Minibinder against a chorismate mutase: substitution notes

One aromatic side chain stands out at this site: a tyrosine on a target loop, beside helices crowded with arginine and glutamate. A binder here has to work with a ring, a few small greasy patches and a great deal of charge. The target is chorismate mutase from the Terrabacteria group, an enzyme family that converts chorismate to prephenate on the route to aromatic amino acids.

Target sequence: METVKAFRGATTVDANTREAILAATRELLTEMIARNKIDPRRVISVFFTATPDLNAAFPAEAARQLGYNDWALLDSVEMAVPGSLPRCIRVLIHAYHGGPGQEVQHVYLREAKTLRPDRVAARD

Starting binder, 66 residues: PTEEEKAEALELFESRMTVILPNIADLLRRRANGESMNSPEEDAIILEELIRLARRARADYEEAQQ

The predicted pose of the binder on its target:
């Protein structure tokens, strides 16, 4: 039976500009879809957060630019926790699962690779 | 690299191309039909980016085979 899965992703943006924000978000979305074999027609919702230093564009526009015009999208600001990774975009996708045996792969790009949950061998 | 790692790299390459190529095709179709929601300049930037992502996907695949 097909079930709903959640997919997390994050990346960073080189500068607070519309083009940089949208390009980083397009790259992240493309990789999340590819690594998880997400069927865009079976996406339920996509949530975007951006750290407060990124305010030149709505990251969700990147999804529309890629042609995902039927997705339910929400943009939000990330809490400004001191010491946290700056210029960071996070994405949360809910979608029906492609099939049994396919594990969820959370995607961390650019400087957001420091956010990966486990940097130790799989036995841990 | 192990044979399993090589097979995983091939699968990832194929998955990336199954996302990138349709997006290129759909972008070009929308422009040709006057259906794009983006400016011509934005579509040009996105097209170049998708081509760059495809080239990077191939390069990553080739590196993983070494």

The tyrosine is the target's Tyr68. Near it lie the target's Leu66 and Gln65, and the helical stretch from Arg18 to Arg35 forms much of the rest of the surface. The binder meets this surface with two helices, called helix 1 and helix 2 below. Every structure and every outcome here is computed; nothing was measured at the bench. Each step starts from the current lead, which changes only when a substitution is carried forward.

Step 1. The substitution is p.Asn23Gln, on the binder's helix 1. Asn23 makes a hydrogen bond to the target's Tyr68. The result is a predicted gain, and Gln23 is carried forward into the current lead. Gln23 keeps the bond to Tyr68, adds one to the target's Thr30 and packs against Leu66. Elsewhere, the side chain of the binder's Arg30 now bonds to the backbone of the target's Gln65. A likely reason is length: glutamine has the same amide as asparagine on a longer chain, so it can reach more partners.

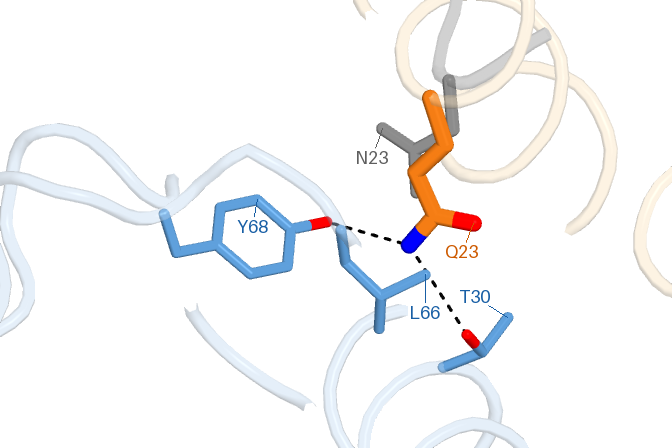
Close-up of p.Asn23Gln, with the old side chain in gray, the new one in orange and the target's Thr30, Leu66 and Tyr68 in blue. The close-ups each come from a single predicted structure, whose polar contacts are dashed; a bond that most other predictions lack is treated as absent in the text.

Step 2. Next comes p.Ala7Glu, near the start of helix 1. Ala7 has no lasting contact with the target. The prediction hardly moves, and the current lead stays. Glu7 finds no steady partner either, which probably explains why the added negative charge matters so little.

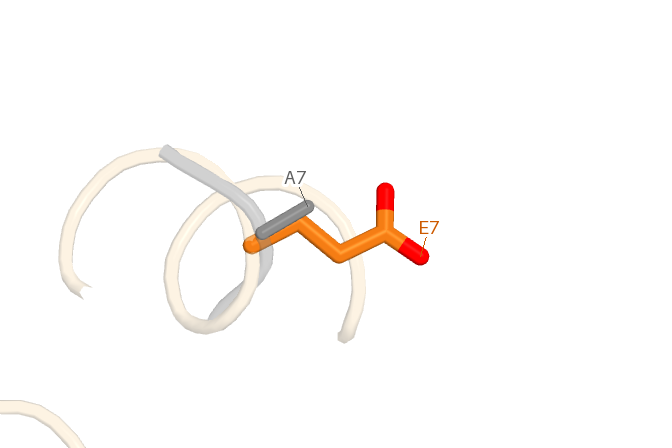
Close-up of p.Ala7Glu, where no target residue is near enough to be drawn.

Step 3. p.Asp26Asn removes a negative charge from helix 1, one turn beyond position 22. Asp26 does not touch the target in a lasting way. No clear change is predicted, so Asp26 remains. Asn26 is just as detached from the target, and a charge without a nearby partner would be expected to count for little.

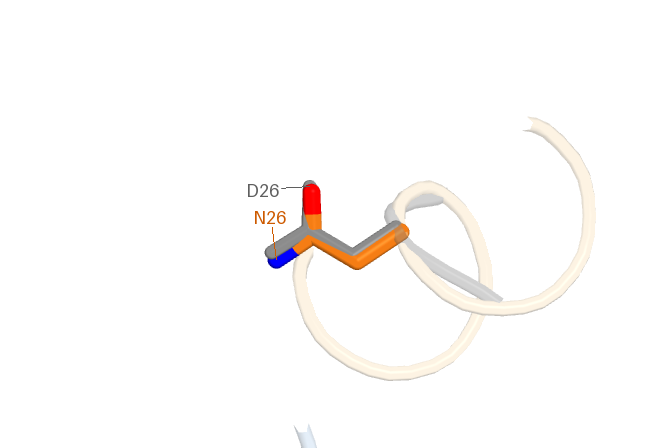
Close-up of p.Asp26Asn, where no target residue is near enough to be drawn.

Step 4. p.Gln23Trp returns to the position facing the loop tyrosine. In the current lead, Gln23 bonds to the target's Thr30 and Tyr68 and packs on Leu66. The modelled interface deteriorates sharply, and Gln23 is kept. Trp23 still bonds to Tyr68 and packs against Thr30, Ile33, Leu66 and Tyr68, but the bond to Thr30 is gone. The contacts alone do not explain so large a loss; the bulk of tryptophan may be hard to fit here.

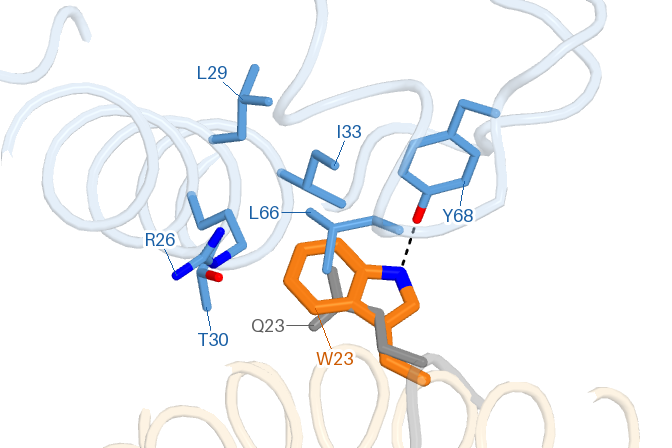
Close-up of p.Gln23Trp, with the target's Arg26, Leu29, Thr30, Ile33, Leu66 and Tyr68.

Step 5. p.Leu12Glu puts an acid on helix 1 where a greasy side chain packs against the target's Arg35. This is a predicted loss, and Leu12 stays. Glu12 has no steady contact, although an arginine is nearby, and the binder's Arg16 also stops packing on the target's Ala34. The lost packing probably matters, since no salt bridge forms in the model to replace it.

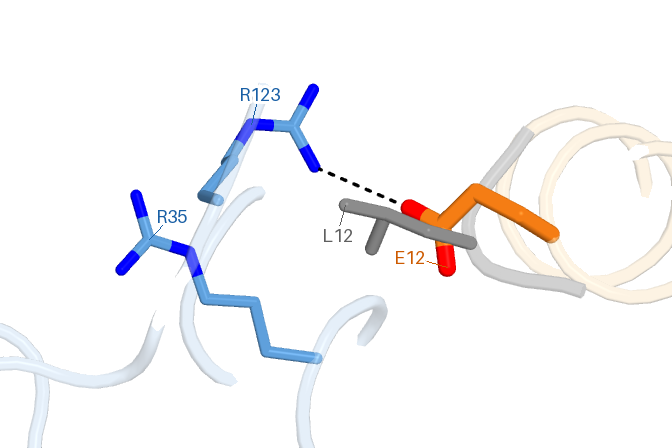
Close-up of p.Leu12Glu, with the target's Arg35 and Arg123.

Step 6. With p.Arg16Ala, a long charged side chain on helix 1 is cut back to a methyl group. Arg16 forms a salt bridge with the target's Glu31 and packs on Ala34, though it also sits close to the like-charged Arg35. A large loss is predicted, and the current lead is unchanged. Ala16 only grazes Ala34, and the binder's Leu12 loses its packing on Arg35. The likeliest reason is the missing positive charge, which leaves Glu31 without its partner.

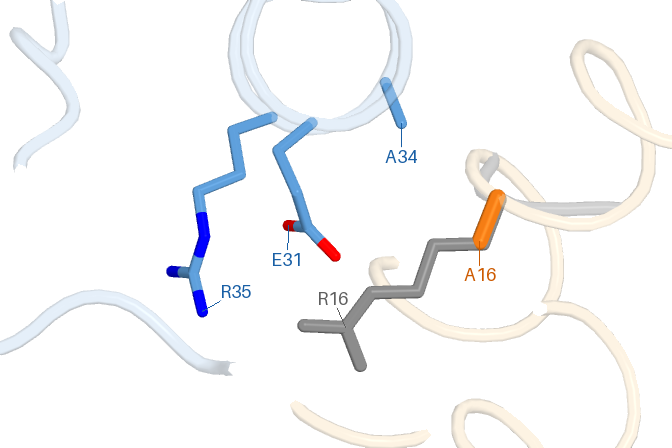
Close-up of p.Arg16Ala, with the target's Glu31, Ala34 and Arg35.

Step 7. p.Glu49Leu moves to helix 2 and trades an acid for a greasy side chain of similar size. Glu49 packs on the target's Arg26 and forms a salt bridge with it, while lying near the like-charged Glu19. The modelled interface becomes far worse, and Glu49 remains. The model does not settle on a reliable placement for this variant, so no new contacts can be read from it. Leucine cannot pair with the charge on Arg26, which may be much of the problem.

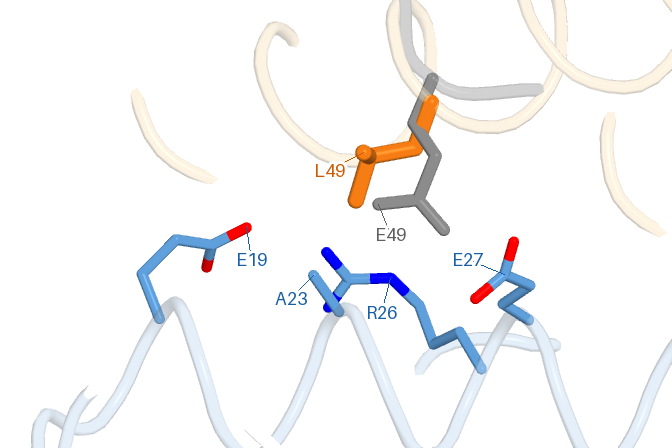
Close-up of p.Glu49Leu laid onto the earlier design's pose, with the target's Glu19, Ala23, Arg26 and Glu27.

Step 8. p.Glu49Asp tries the same position again, this time keeping the acid but shortening it. Glu49 still has its salt bridge and packing with the target's Arg26, and still lies near Glu19. The modelled interface improves, and Asp49 joins Gln23 in the current lead. Asp49 keeps both contacts with Arg26, adds packing on Ala23 and is no longer listed close to Glu19. Around it, the binder's Glu42 gains a hydrogen bond to Gln65, Arg52 comes near the like-charged Arg110, and Glu11 loses its packing on Lys37. The shorter acid may suit the spot because it holds Arg26 with less repulsion from Glu19.

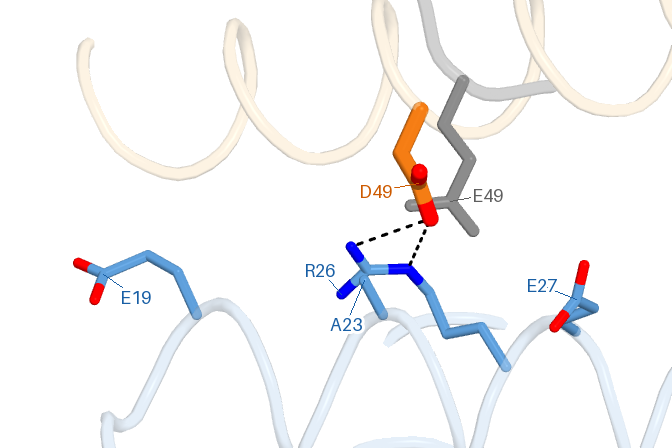
Close-up of p.Glu49Asp, with the target's Glu19, Ala23, Arg26 and Glu27.

Step 9. p.Ser15Arg replaces a small polar residue on helix 1 with a long, positively charged one. The side chain of Ser15 bonds to the backbone of the target's Ala34. The outcome is level with the current lead, which stays. Arg15 packs on Ala34 and Lys37 and bonds to the backbone of Arg35, while the binder's Ile45 gains packing on Glu19. The new contacts may be offset by repulsion, since Arg15 lies close to Lys37.

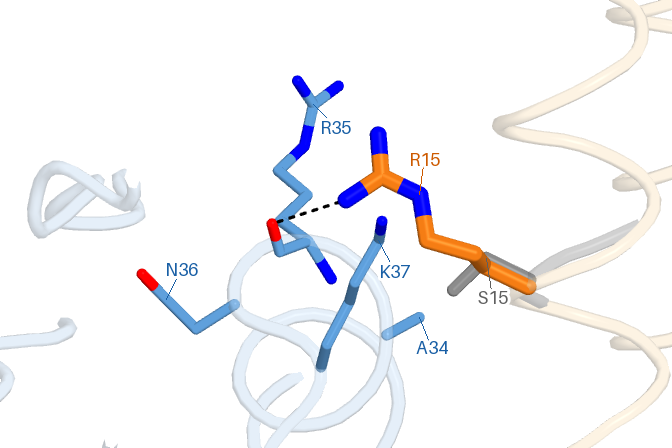
Close-up of p.Ser15Arg, with the target's Ala34, Arg35, Asn36 and Lys37.

Step 10. p.Ser15Ala takes away the hydroxyl that bonds to the backbone of the target's Ala34. Again there is no real difference in the prediction, and Ser15 is retained. Ala15 packs on Ala34 instead; Ile45 of the binder gains packing on Glu19, and Asp49 now lies near that same like-charged residue. One greasy contact seems to make up for one hydrogen bond.

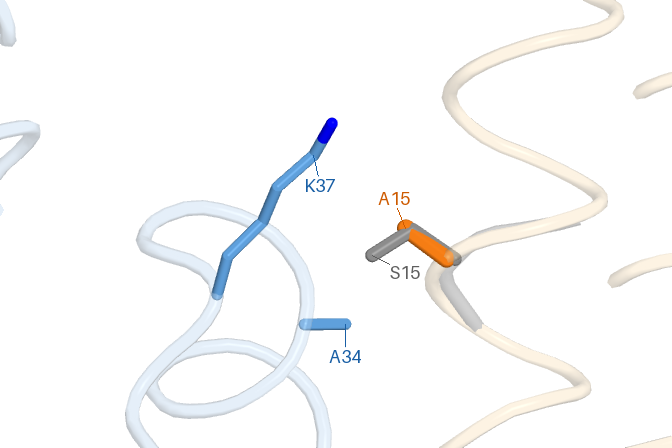
Close-up of p.Ser15Ala, with the target's Ala34 and Lys37.

Step 11. p.Glu42Asp shortens an acid on helix 2. Glu42 forms a salt bridge with the target's Arg18 and a hydrogen bond to Gln65, and it lies near the like-charged Glu61. The prediction stays about where it was, so Glu42 is kept. Asp42 holds the salt bridge but loses the bond to Gln65, and it is no longer close to Glu61. Keeping the charge pair with Arg18 is probably what preserves the result.

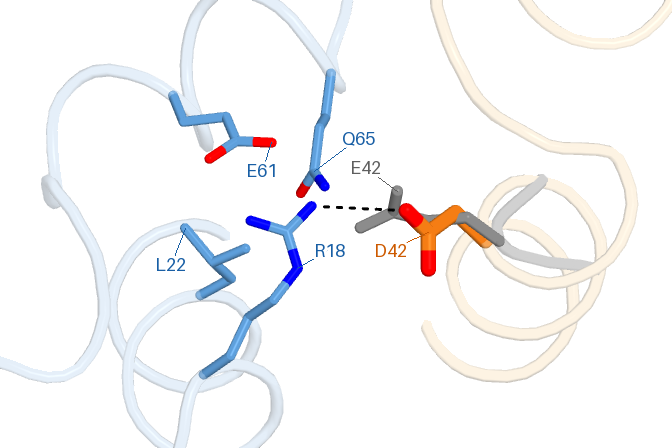
Close-up of p.Glu42Asp, with the target's Arg18, Leu22, Glu61 and Gln65.

Step 12. p.Arg16Trp revisits position 16 with a large aromatic side chain. Arg16 pairs with the target's Glu31, packs on Ala34 and sits near Arg35. A loss is predicted, though a smaller one than with alanine, and Arg16 stays. Trp16 packs on Thr30, Glu31 and Ala34, and the binder's Leu53 gains packing on Thr30. In exchange, Val19 loses its packing on Thr30, Asp49 its packing on Arg26, and Arg52 its closeness to Arg110. Tryptophan fills space but carries no charge to pair with Glu31, a lack it shares with alanine.

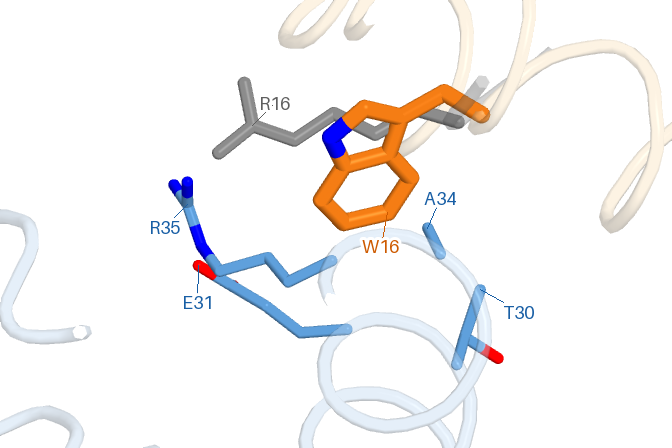
Close-up of p.Arg16Trp, with the target's Thr30, Glu31, Ala34 and Arg35.

Step 13. p.Glu11Asn neutralizes an acid on helix 1 that forms a salt bridge with the target's Lys37. The two versions come out about equal, and Glu11 remains. Asn11 makes a hydrogen bond to Lys37 instead. A polar partner for the lysine appears to be enough here, with or without a full charge.

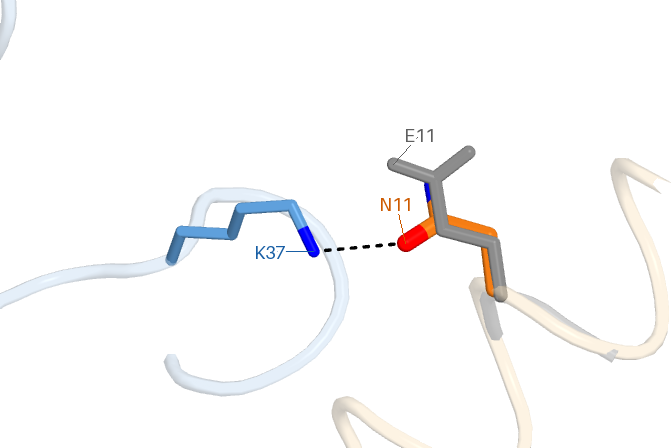
Close-up of p.Glu11Asn, with the target's Lys37.

Step 14. In p.Pro22Ser, a proline within helix 1 gives way to a small polar residue. Pro22 makes no lasting contact with the target. The prediction shows no meaningful shift, and the proline stays. Ser22 does not reach the target either, though the binder's Val19 loses its packing on Thr30. With no direct contact at stake, a small effect is unsurprising.

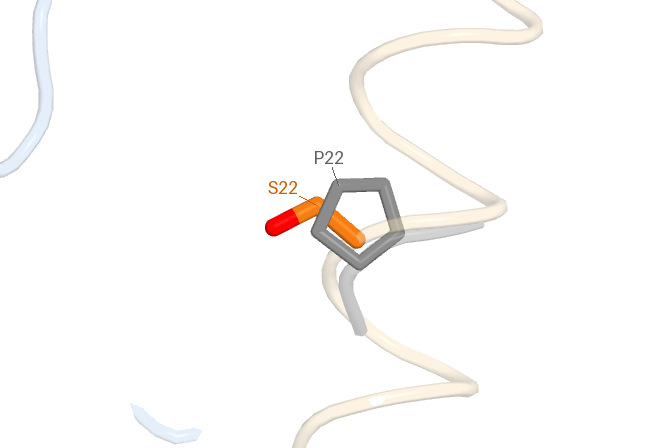
Close-up of p.Pro22Ser, where no target residue is near enough to be drawn.

Step 15. p.Arg56Lys swaps one positive side chain for another on helix 2. Arg56 forms a salt bridge with the target's Glu27. This substitution leaves the outcome much as before, and Arg56 is kept. Lys56 makes only slight contact with Glu27, which suggests that this pairing adds little to the predicted binding.

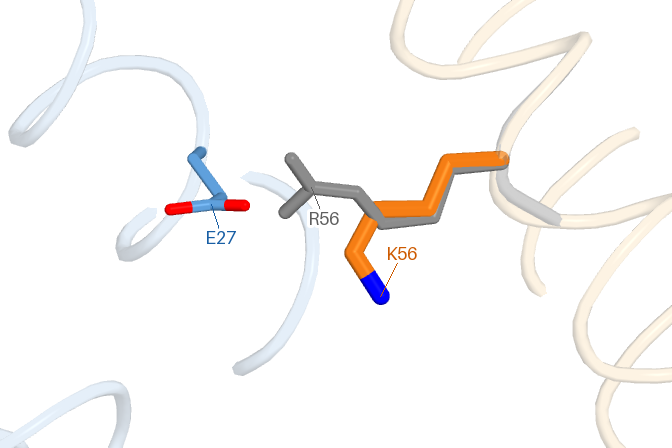
Close-up of p.Arg56Lys, with the target's Glu27.

Step 16. p.Val19Thr makes a greasy position on helix 1 partly polar. Val19 packs on the target's Thr30, Ile33 and Ala34. The result is a near tie, and the current lead keeps Val19. Thr19 still packs on Thr30 and Ile33 but not on Ala34, while the binder's Glu11 regains packing on Lys37. Valine and threonine are close in size, which may be why so much of the packing survives.

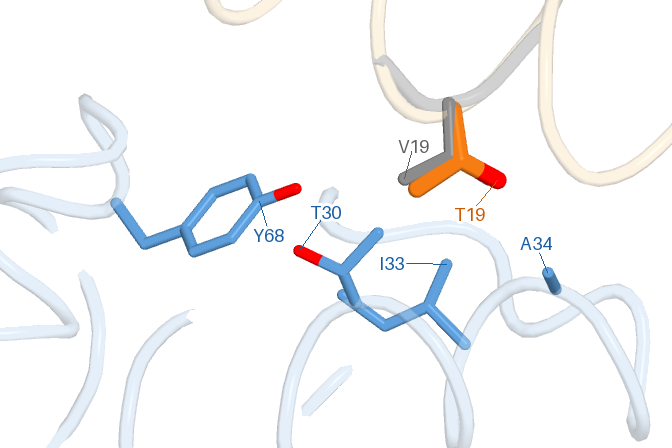
Close-up of p.Val19Thr, with the target's Thr30, Ile33, Ala34 and Tyr68.

Step 17. p.Ile46Asn places an amide on helix 2 where a greasy side chain packs on the target's Arg26 and Gln65. The predicted loss is large, and Ile46 stays. Asn46 bonds to Arg26, and the binder's Asn38 gains a bond to Glu61, but Glu42 loses its bond to Gln65 and Arg52 is no longer near Arg110. The new polar contacts apparently do not repay the lost greasy packing.

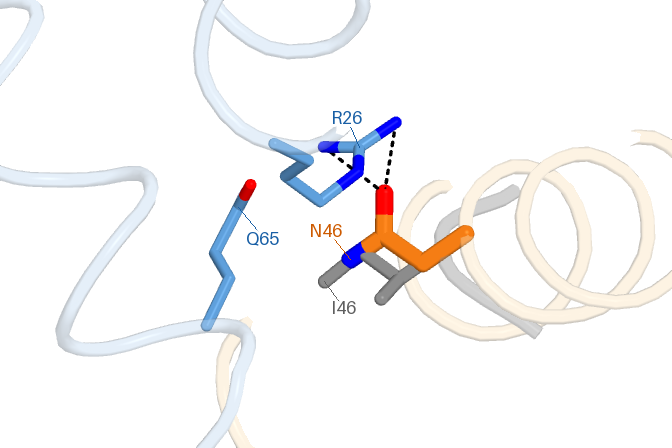
Close-up of p.Ile46Asn, with the target's Arg26 and Gln65.

Step 18. p.Glu8Asp shortens an acid early in helix 1. Glu8 has no steady contact with the target. The change is predicted to be neutral, so Glu8 remains. Asp8 has no steady contact either, and its charge is the same, so little was altered at the interface.

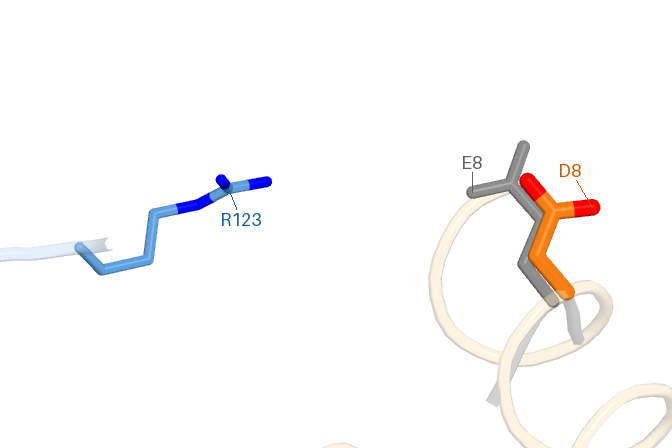
Close-up of p.Glu8Asp, with the target's Arg123.

Step 19. p.Leu12Tyr gives position 12 an aromatic ring with a hydroxyl. Leu12 packs on the target's Arg35. The outcome matches the current lead closely, and Leu12 is kept. Tyr12 makes hydrogen bonds to Glu31 and Arg35, while the binder's Arg16 is no longer close to Arg35 and Arg56 loses its salt bridge with Glu27. The new bonds may compensate for the lost packing, which Glu12 did not manage.

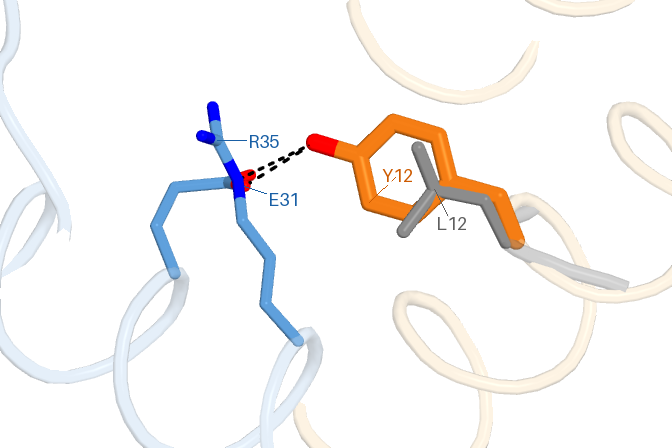
Close-up of p.Leu12Tyr, with the target's Glu31 and Arg35.

The best design overall is the lead from step 8, carrying p.Asn23Gln and p.Glu49Asp. It is predicted to be far better than the starting binder, and its modelled interface is confident.

Final sequence: PTEEEKAEALELFESRMTVILPQIADLLRRRANGESMNSPEEDAIILEDLIRLARRARADYEEAQQ

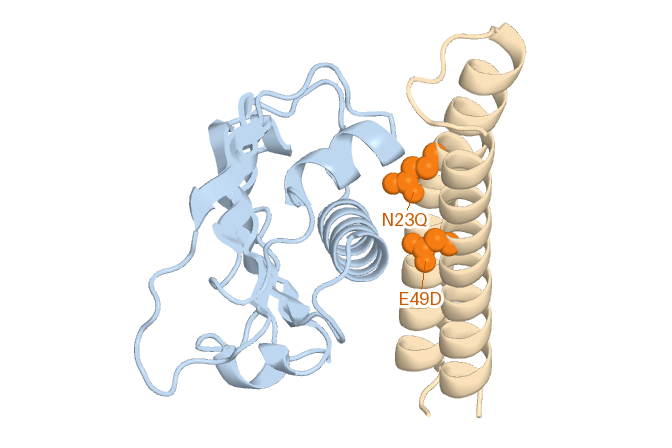
The whole final complex, with the target in pale blue, the binder in pale orange and the side chains that differ from the start as orange spheres.

What this target wants from a binder

The predictions favor a few well-matched side chains over sheer bulk. Position 23, facing Thr30, Leu66 and Tyr68 of the target, favors a polar side chain of middling length: glutamine does better than asparagine, and tryptophan does far worse despite its many contacts. Position 49 needs an acid for the target's Arg26, preferably the short aspartate, and leucine is a poor choice. Position 16 favors arginine, opposite Glu31; neither a small side chain nor a large aromatic one replaces it.

Greasy packing matters at position 46, where isoleucine covers Arg26 and Gln65 and asparagine fails to substitute. Position 12 accepts leucine or tyrosine beside Arg35, but not glutamate, so opposite charge alone is no guarantee of a contact.

Other contact positions are more forgiving. Position 11 takes glutamate or asparagine against Lys37, position 15 takes serine, alanine or arginine, position 19 takes valine or threonine, position 42 takes either acid, and position 56 takes arginine or lysine. The single changes tried at positions 7, 8, 22 and 26, which lack steady contacts, make no clear difference. Each was tested alone, so combinations remain open, as do contact positions never varied, such as Arg30 and Leu53.

The main things to avoid are removing the charges that face Arg26 and Glu31, putting a polar side chain in place of Ile46, and judging a substitution by how many contacts it gains. Whether any of these designs binds is still unknown.